The surface covered by the binder centres on an exposed β-strand edge, with the face of a sheet on one side and a helix on the other. It belongs to a heavy-metal-associated domain-containing protein from Glycomyces, and the sequence shown may be just one domain of that protein.

Target: MIVVDYSLVAFRLTALDAGTCAHCVARLRERLLGVVGVMNVDVTPARGQVHVLVDALHVAESVADELWEAGWERTPECSGPPAMAG

Starting minibinder, 66 residues: SMERYILHLSSDGITFNGEMIPEFDDAAKEILEKDLSKDEIFKLLIPLGDEAEEIAKKNGLPWKPA

Modelled complex:
């Protein structure tokens, strides 16, 4: 019965940047979408930001836990160079 | 490391980390009265979050870490 009652949770992740590969970005997004209470996810690698729409404030803690469990301060699997600099 | 904030939209308006942002009262009313989808609301909230962060820094609103 709640017409609109949403929270935007915004994270800044030092391990996320413009060099983060598209597969890692997609995996991060899909992983967060799997968290109960998450309605949508937007990842902006160039700004190191993740925005998450949640339907209850307590979901913000679940998202933070998921980011920590995923190791998003460092993600070695996706540290490969972009297609090249030269 | 990880820093976060929470922007909450309800019938009472928009809060940033639990503090009302009266500058957003008109935006909140517009969002609520348009019967927008969750995805449409999400897209509108993202830039408001950026603006809210600027306002909070300027006005010294409390930050609550994740």
């Amino acid at each position: 019965m709640i017409v609109v009652d949403y929270s935007l949770v915004a994270f800044r992740l030092t391990a996320l940047d413009a060099g983060t590969c598209a597969h890692c970005v997609a995996r991060l997004r899909e992983r967060l979408l799997g968290v109960v209470g998450v309605m949508n996810v937007d990842v902006t690698p160039a700004r190191g930001q993740v925005h998450v729409l949640v339907d209850a404030l307590h979901v913000a803690e679940s998202v933070a836990d998921e980011l920590w469990e995923a190791g998003w301060e460092r993600t070695p699997e996706c540290s490969g160079p972009p297609a090249m600099a030269g | 490391s990880m820093e976060r904030y929470i922007l909450h939209l309800s019938s009472d308006g928009i809060t940033f980390n639990g503090e009302m942002i009266p500058e957003f009262d008109d935006a909140a009313k517009e969002i609520l009265e348009k019967d927008l989808s969750k995805d449409e609301i999400f897209k509108l909230l993202i830039p408001l979050g950026d603006e809210a962060e600027e306002i909070a820094k300027k006005n010294g609103l409390p930050w609550k870490p994740a």

Every structure and effect here is computed, and none is measured. The binder's first strand pairs with the target's strand edge, while its second helix lies across the sheet. Each design is built from the current lead, initially this starting sequence, and compared with it. Mutations carry forward only when a design takes the lead.

Design 1 is S1Q/L45M. The binder's terminal S1 hydrogen-bonds through its backbone to target T14 and E73, and L45, in the second helix, rests on target L8. The model suggests that the pair leaves affinity about where it was. Q1 keeps the T14 bonds but not the one to E73, and M45 still covers L8. Flexible, nonpolar methionine seems an adequate substitute for leucine.

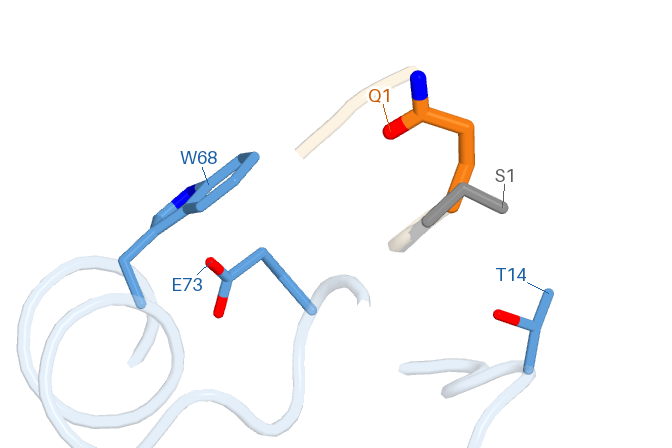
S1Q near target T14, W68 and E73, with the old side chain gray, the new one orange and target residues blue. In every panel, a dashed line is a polar contact in that particular model; only those that persist from model to model count as bonds in the text.

Design 2, Y5V/I6V, alters the first strand, where Y5 pairs with and leans on target A10, and I6 touches target V9. Per the model, it probably impairs recognition. V5 retains only the backbone bond, V6 touches target V9 and L57, and binder S1 lets go of target T14. These contacts do not clearly explain the decline.

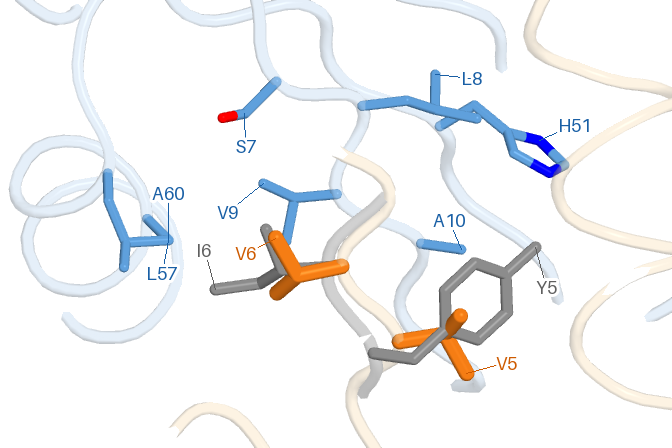
Y5V/I6V with target V9, A10 and L57.

Design 3 is R4Y/H8R, on the same strand. R4 lies against target F11, bonds to the backbone of A60 and forms a salt bridge with E61; binder H8 hydrogen-bonds to target D5. The predicted effect is favorable, and this becomes the current lead. Y4 settles among target V9, F11, A60 and A64, while R8 forms a salt bridge with target D5 and touches L57. Either the ring on a nonpolar patch or the new charge pair could account for the gain.

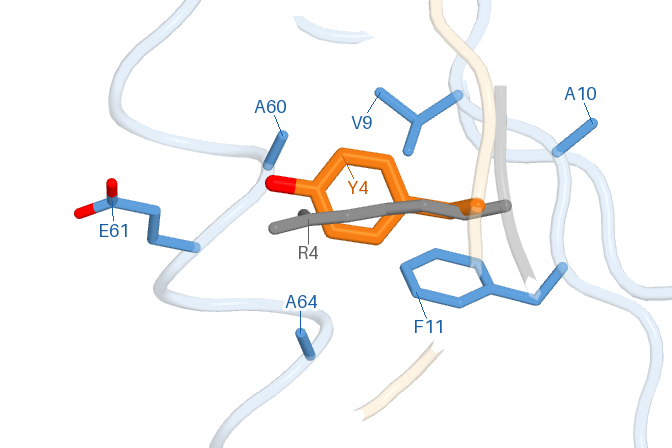
R4Y among target V9, F11, A60, E61 and A64.

Design 4, Y4K/L9I, replaces that ring along with binder L9, which touches target V4 and pairs with the Y6 backbone. Modelled affinity stays roughly level. K4 keeps target F11 and restores the E61 salt bridge, and I9 adds side-chain contact with target Y6. Position 4 can apparently use either charge or nonpolar packing.

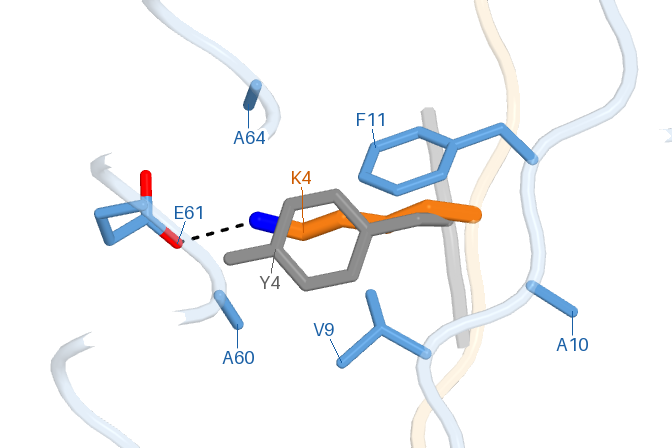
Y4K beside target F11 and E61.

Design 5 is L7S/S10H. In mid-strand, L7 meets target L8 through both backbone and side chain; S10, in the following loop, only grazes target V4 and D5. Per the model, recognition probably suffers severely. Binder S7 keeps the backbone bond but loses the packing, H10 stays marginal, and binder L9 and L32 leave target V4. A small polar side chain likely leaves L8 poorly buried, although the two mutations are not separated.

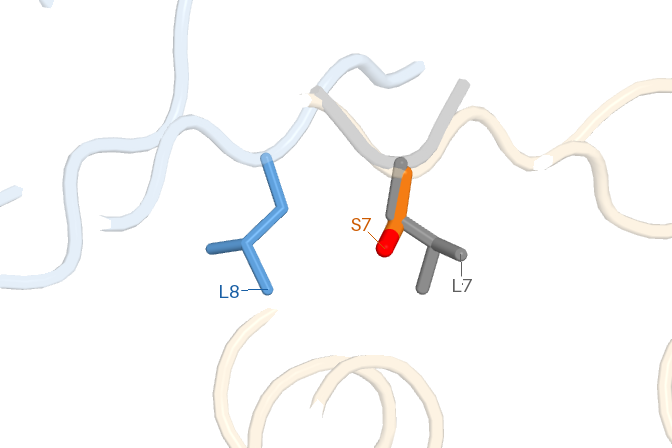
L7S opposite target L8.

Design 6 is S11N/K38R. Loop residue S11 brushes target V4, and K38, in the second helix, lies on target Y6 and M39. The prediction is no appreciable effect. N11 now hydrogen-bonds to V4 and packs against it, and R38 also reaches target L53. Extra contacts need not help, perhaps because ordering these groups and stripping their water has a cost.

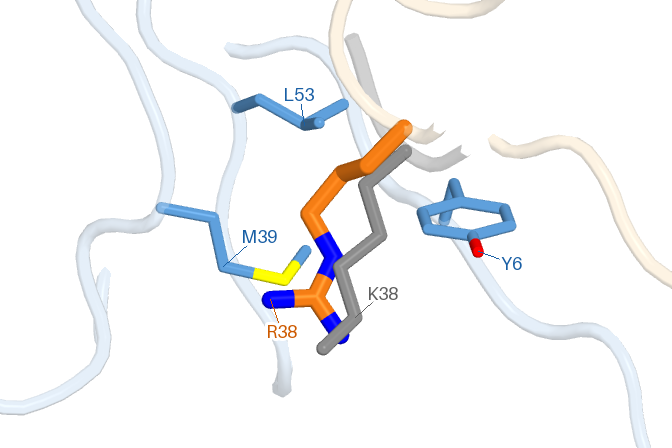
K38R with target Y6, M39 and L53.

Design 7, S1Y/L45Y, changes a serine that now only skims target E73 and the leucine over target L8. The model suggests much lower affinity than before. Y1 makes backbone bonds to target T14 and E73. Y45 touches target L8 and L53 and bonds to the Y6 backbone, while binder L9 loses its own bond to Y6. The bulky phenol may be interfering with strand pairing.

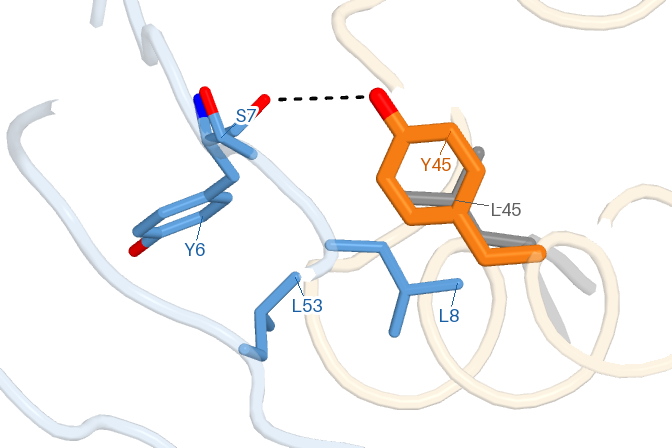
L45Y near target Y6, L8 and L53.

Design 8, I6V/I41V, shortens strand residue I6, now on target L57, and helix residue I41, on target Y6. Per the model, recognition probably remains intact. Both valines keep those partners, so the missing carbons seem dispensable. This points toward Y5V as the trouble in design 2, though the background differs.

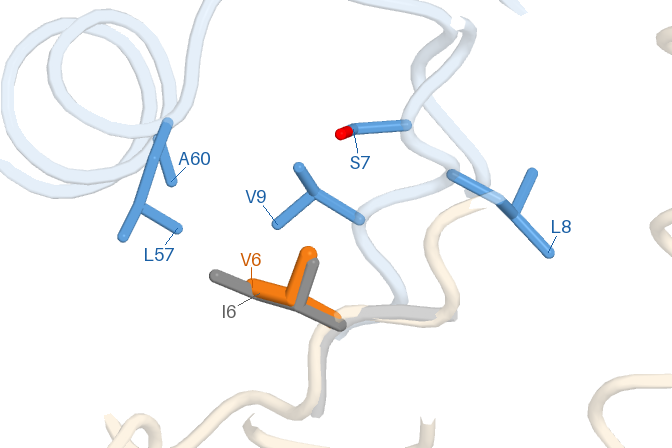
I6V near target V9, L57 and A60.

Design 9 is S1N/R8L. S1 has little contact, whereas R8 pairs with target D5 and touches L57. The computed effect is unfavorable. N1 finds no stable partner, and binder L8 merely grazes target D5, Y6 and S7. Loss of the salt bridge is the likeliest cause, since leucine offers nothing to a carboxylate.

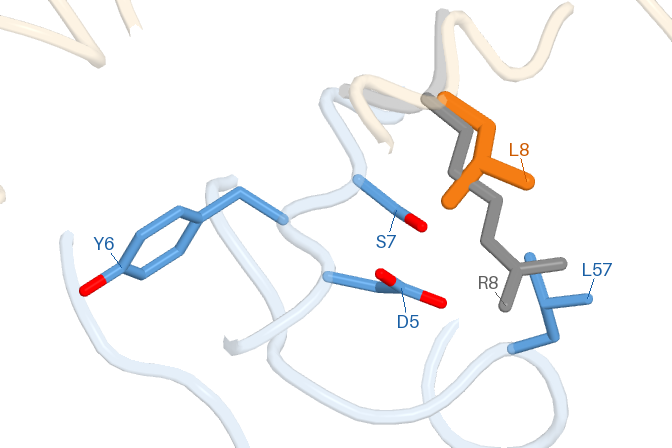
R8L near target D5 and L57.

Design 10, D39E/I41W, enlarges two helix residues: D39 hydrogen-bonds to target N40, and I41 sits on target Y6. The model suggests that affinity falls. E39 loses N40, and W41 spans target V4 and Y6, but the backbone bond from binder L9 to Y6 disappears again. Glutamate may be too long for its partner, or the indole may crowd the paired strands.

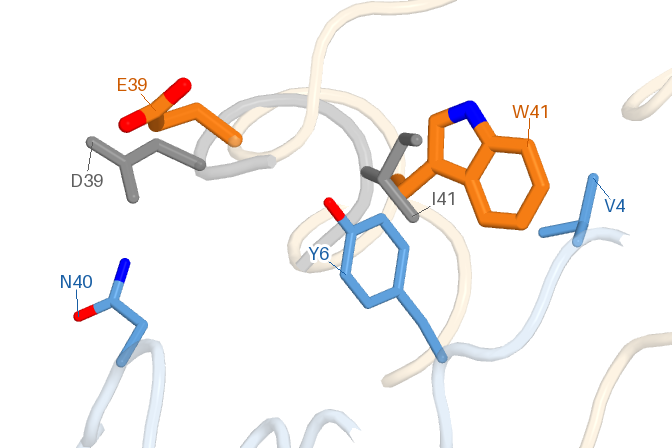
D39E/I41W with target V4, Y6 and N40.

Design 11 is E3I/Y5Q. In the current lead, strand residue E3 lies loosely beside target A10, F11 and R12, while Y5 bonds to and covers A10. Per the model, recognition is probably preserved. I3 remains loosely engaged, and Q5 keeps only the backbone bond. The ring's packing thus seems unnecessary, and its loss alone is a poor explanation for design 2.

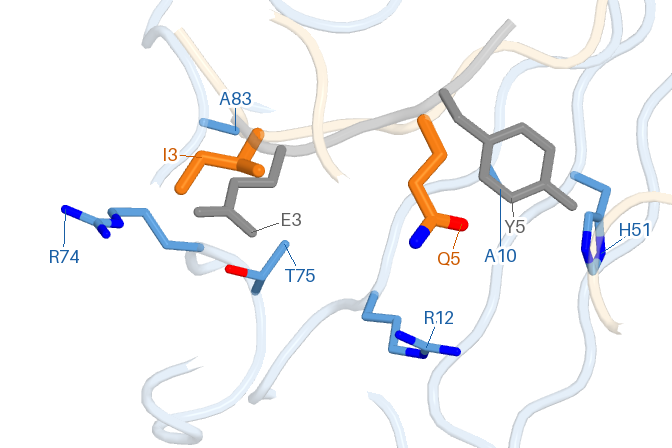
E3I/Y5Q near target A10, R12 and R74.

Design 12, L45F/D50N, changes the helix residues that cover target L8 and form a salt bridge with target R47, respectively. The prediction is unfavorable. F45 spreads over target Y6, S7, L8 and L53, but binder L7 no longer packs against L8. N50 exchanges the salt bridge for a hydrogen bond to target Q49. The lost charge may matter, and both rings tried at position 45 coincide with lost strand contacts, which suggests crowding.

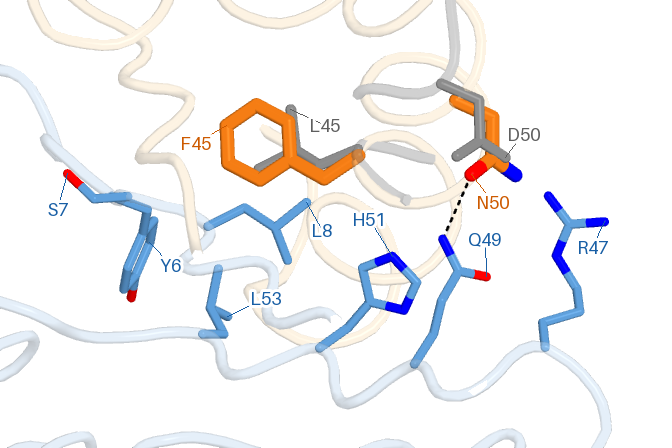
L45F/D50N with target L8, R47, Q49 and L53.

Design 13 is Y5F/E53L. Y5 lies on target A10, and E53, in the second helix, forms a salt bridge with target R12. The model suggests essentially unchanged affinity. F5 behaves like tyrosine, binder L53 has no lasting contact, and binder S1 gains backbone bonds to target T14 and E73. This salt bridge may be worth little, or the new bonds may offset its loss.

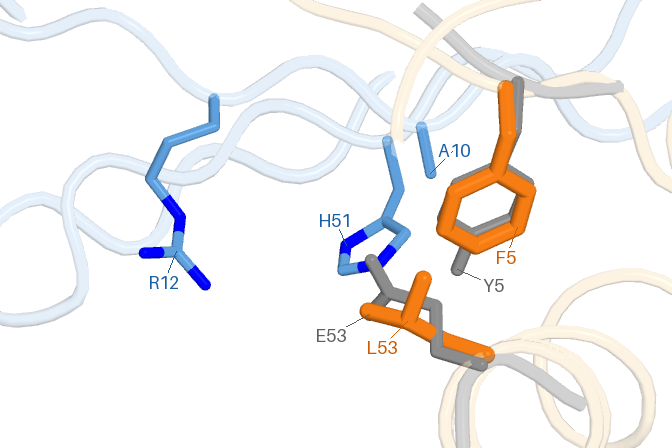
Y5F/E53L near target A10, R12 and H51.

Design 14, R8L/L9F, replaces the arginine on target D5 and L57 and the leucine on target V4 and Y6. Per the model, it probably weakens recognition. Binder L8 again hardly reaches the target, and F9 keeps the Y6 backbone bond but loses V4. Both designs containing R8L decline, strengthening the case for the D5 salt bridge.

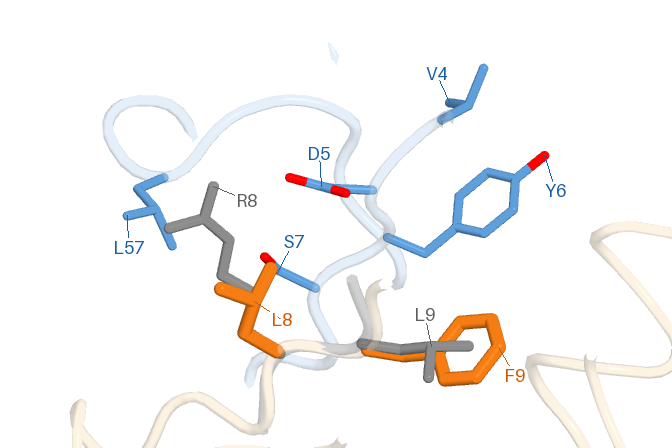
R8L/L9F with target V4, D5, Y6 and L57.

Design 15 is E3T/K38P. E3 sits loosely near target R12, and K38 rests on target Y6 and M39. The predicted effect is favorable, making this the current lead, with R4Y/H8R retained. T3 pairs with the R12 backbone, binder S1 regains target T14, and P38 keeps the lysine's partners. Threonine suits β-strands, and proline can stabilize the start of a helix, so either may help hold the binder in shape.

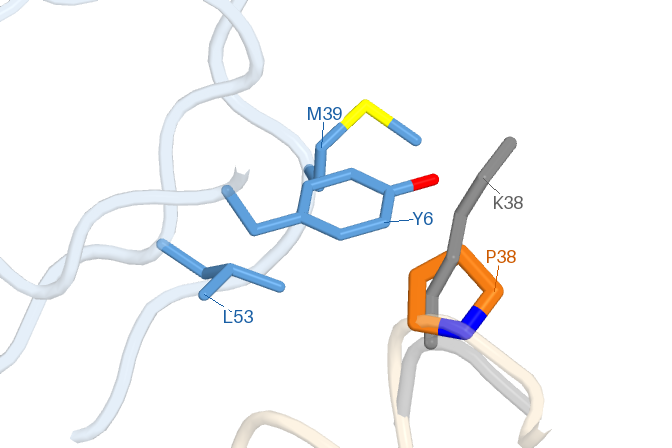
K38P beside target Y6, M39 and L53.

Design 16, L44R/I46L, lies in the second helix, where L44 has no regular target partner and I46 touches target H51. The model suggests lower affinity than before. R44 remains off the target and L46 keeps H51, but binder F42 loses target V52 and binder Y4 loses target A64. A subtle shift in seating is possible, though the local contacts give no clear reason.

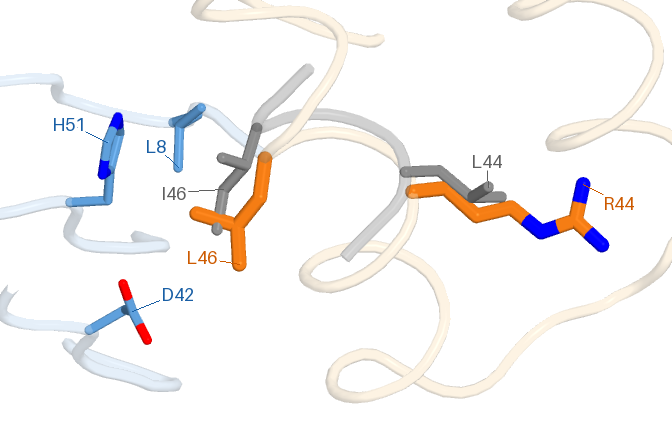
L44R/I46L with target L8, D42 and H51.

Design 17 is I31M/E51L, in the first and second helices, at positions without steady target contact. Per the model, it probably leaves recognition intact. Neither new side chain engages the target, which likely explains the tolerance, and binder L9 and L32 return to target V4 without evident benefit.

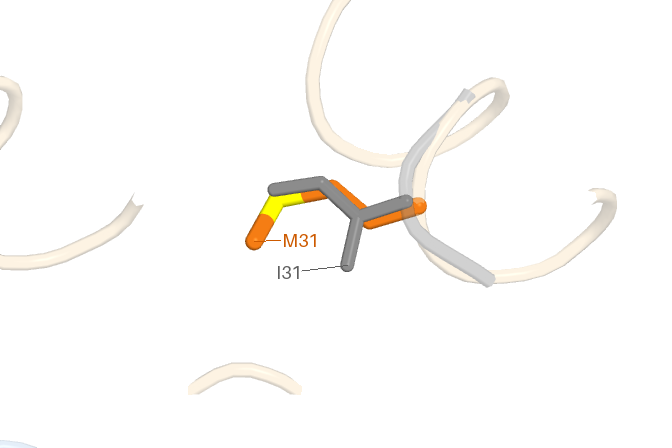
I31M, with no target residue close enough to draw.

The best design overall is design 15, which carries E3T/R4Y/H8R/K38P. It is predicted to bind better than the start, and its interface is modelled with confidence.

Final sequence: SMTYYILRLSSDGITFNGEMIPEFDDAAKEILEKDLSPDEIFKLLIPLGDEAEEIAKKNGLPWKPA

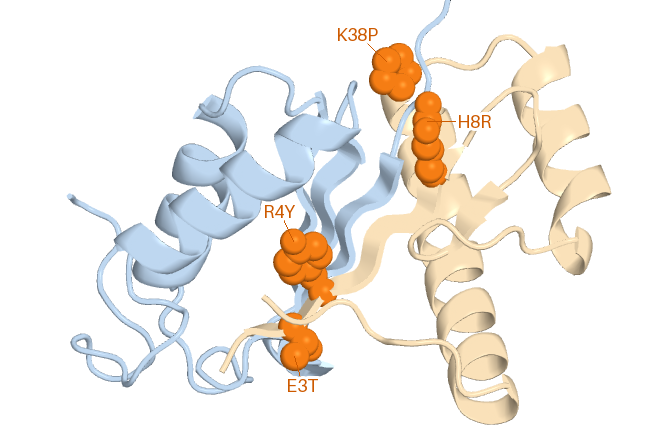
The final complex, with the target pale blue, the binder pale orange and the side chains of E3T/R4Y/H8R/K38P as orange spheres.

The predictions favor a continuous paired strand, with binder positions 1, 3, 5, 7 and 9 bonding to the backbones of target T14, R12, A10, L8 and Y6. Along it, they favor leucine at 7 against target L8 and arginine at 8 beside target D5. Position 4 accepts tyrosine or lysine, and position 5 accepts tyrosine, phenylalanine or glutamine. Threonine at 3 and proline at 38 are favored as a pair.

In the binder's second helix, the preferred side chains are nonpolar and moderate in size: isoleucine or valine at 41, leucine or methionine at 45, and isoleucine at 46. D39 and D50 supply polar partners for target N40 and R47. Binder F42 on the sheet and M2 near the target's helix both pack broadly, but neither is varied, so their importance is inferred from structure alone.

Because the mutations come in pairs, the warnings for single positions are inferences too. The predictions argue against a small polar residue at 7, leucine at 8, valine at 5, and aromatic rings at 41 or 45, where added bulk appears to gain contacts at the expense of the paired strand.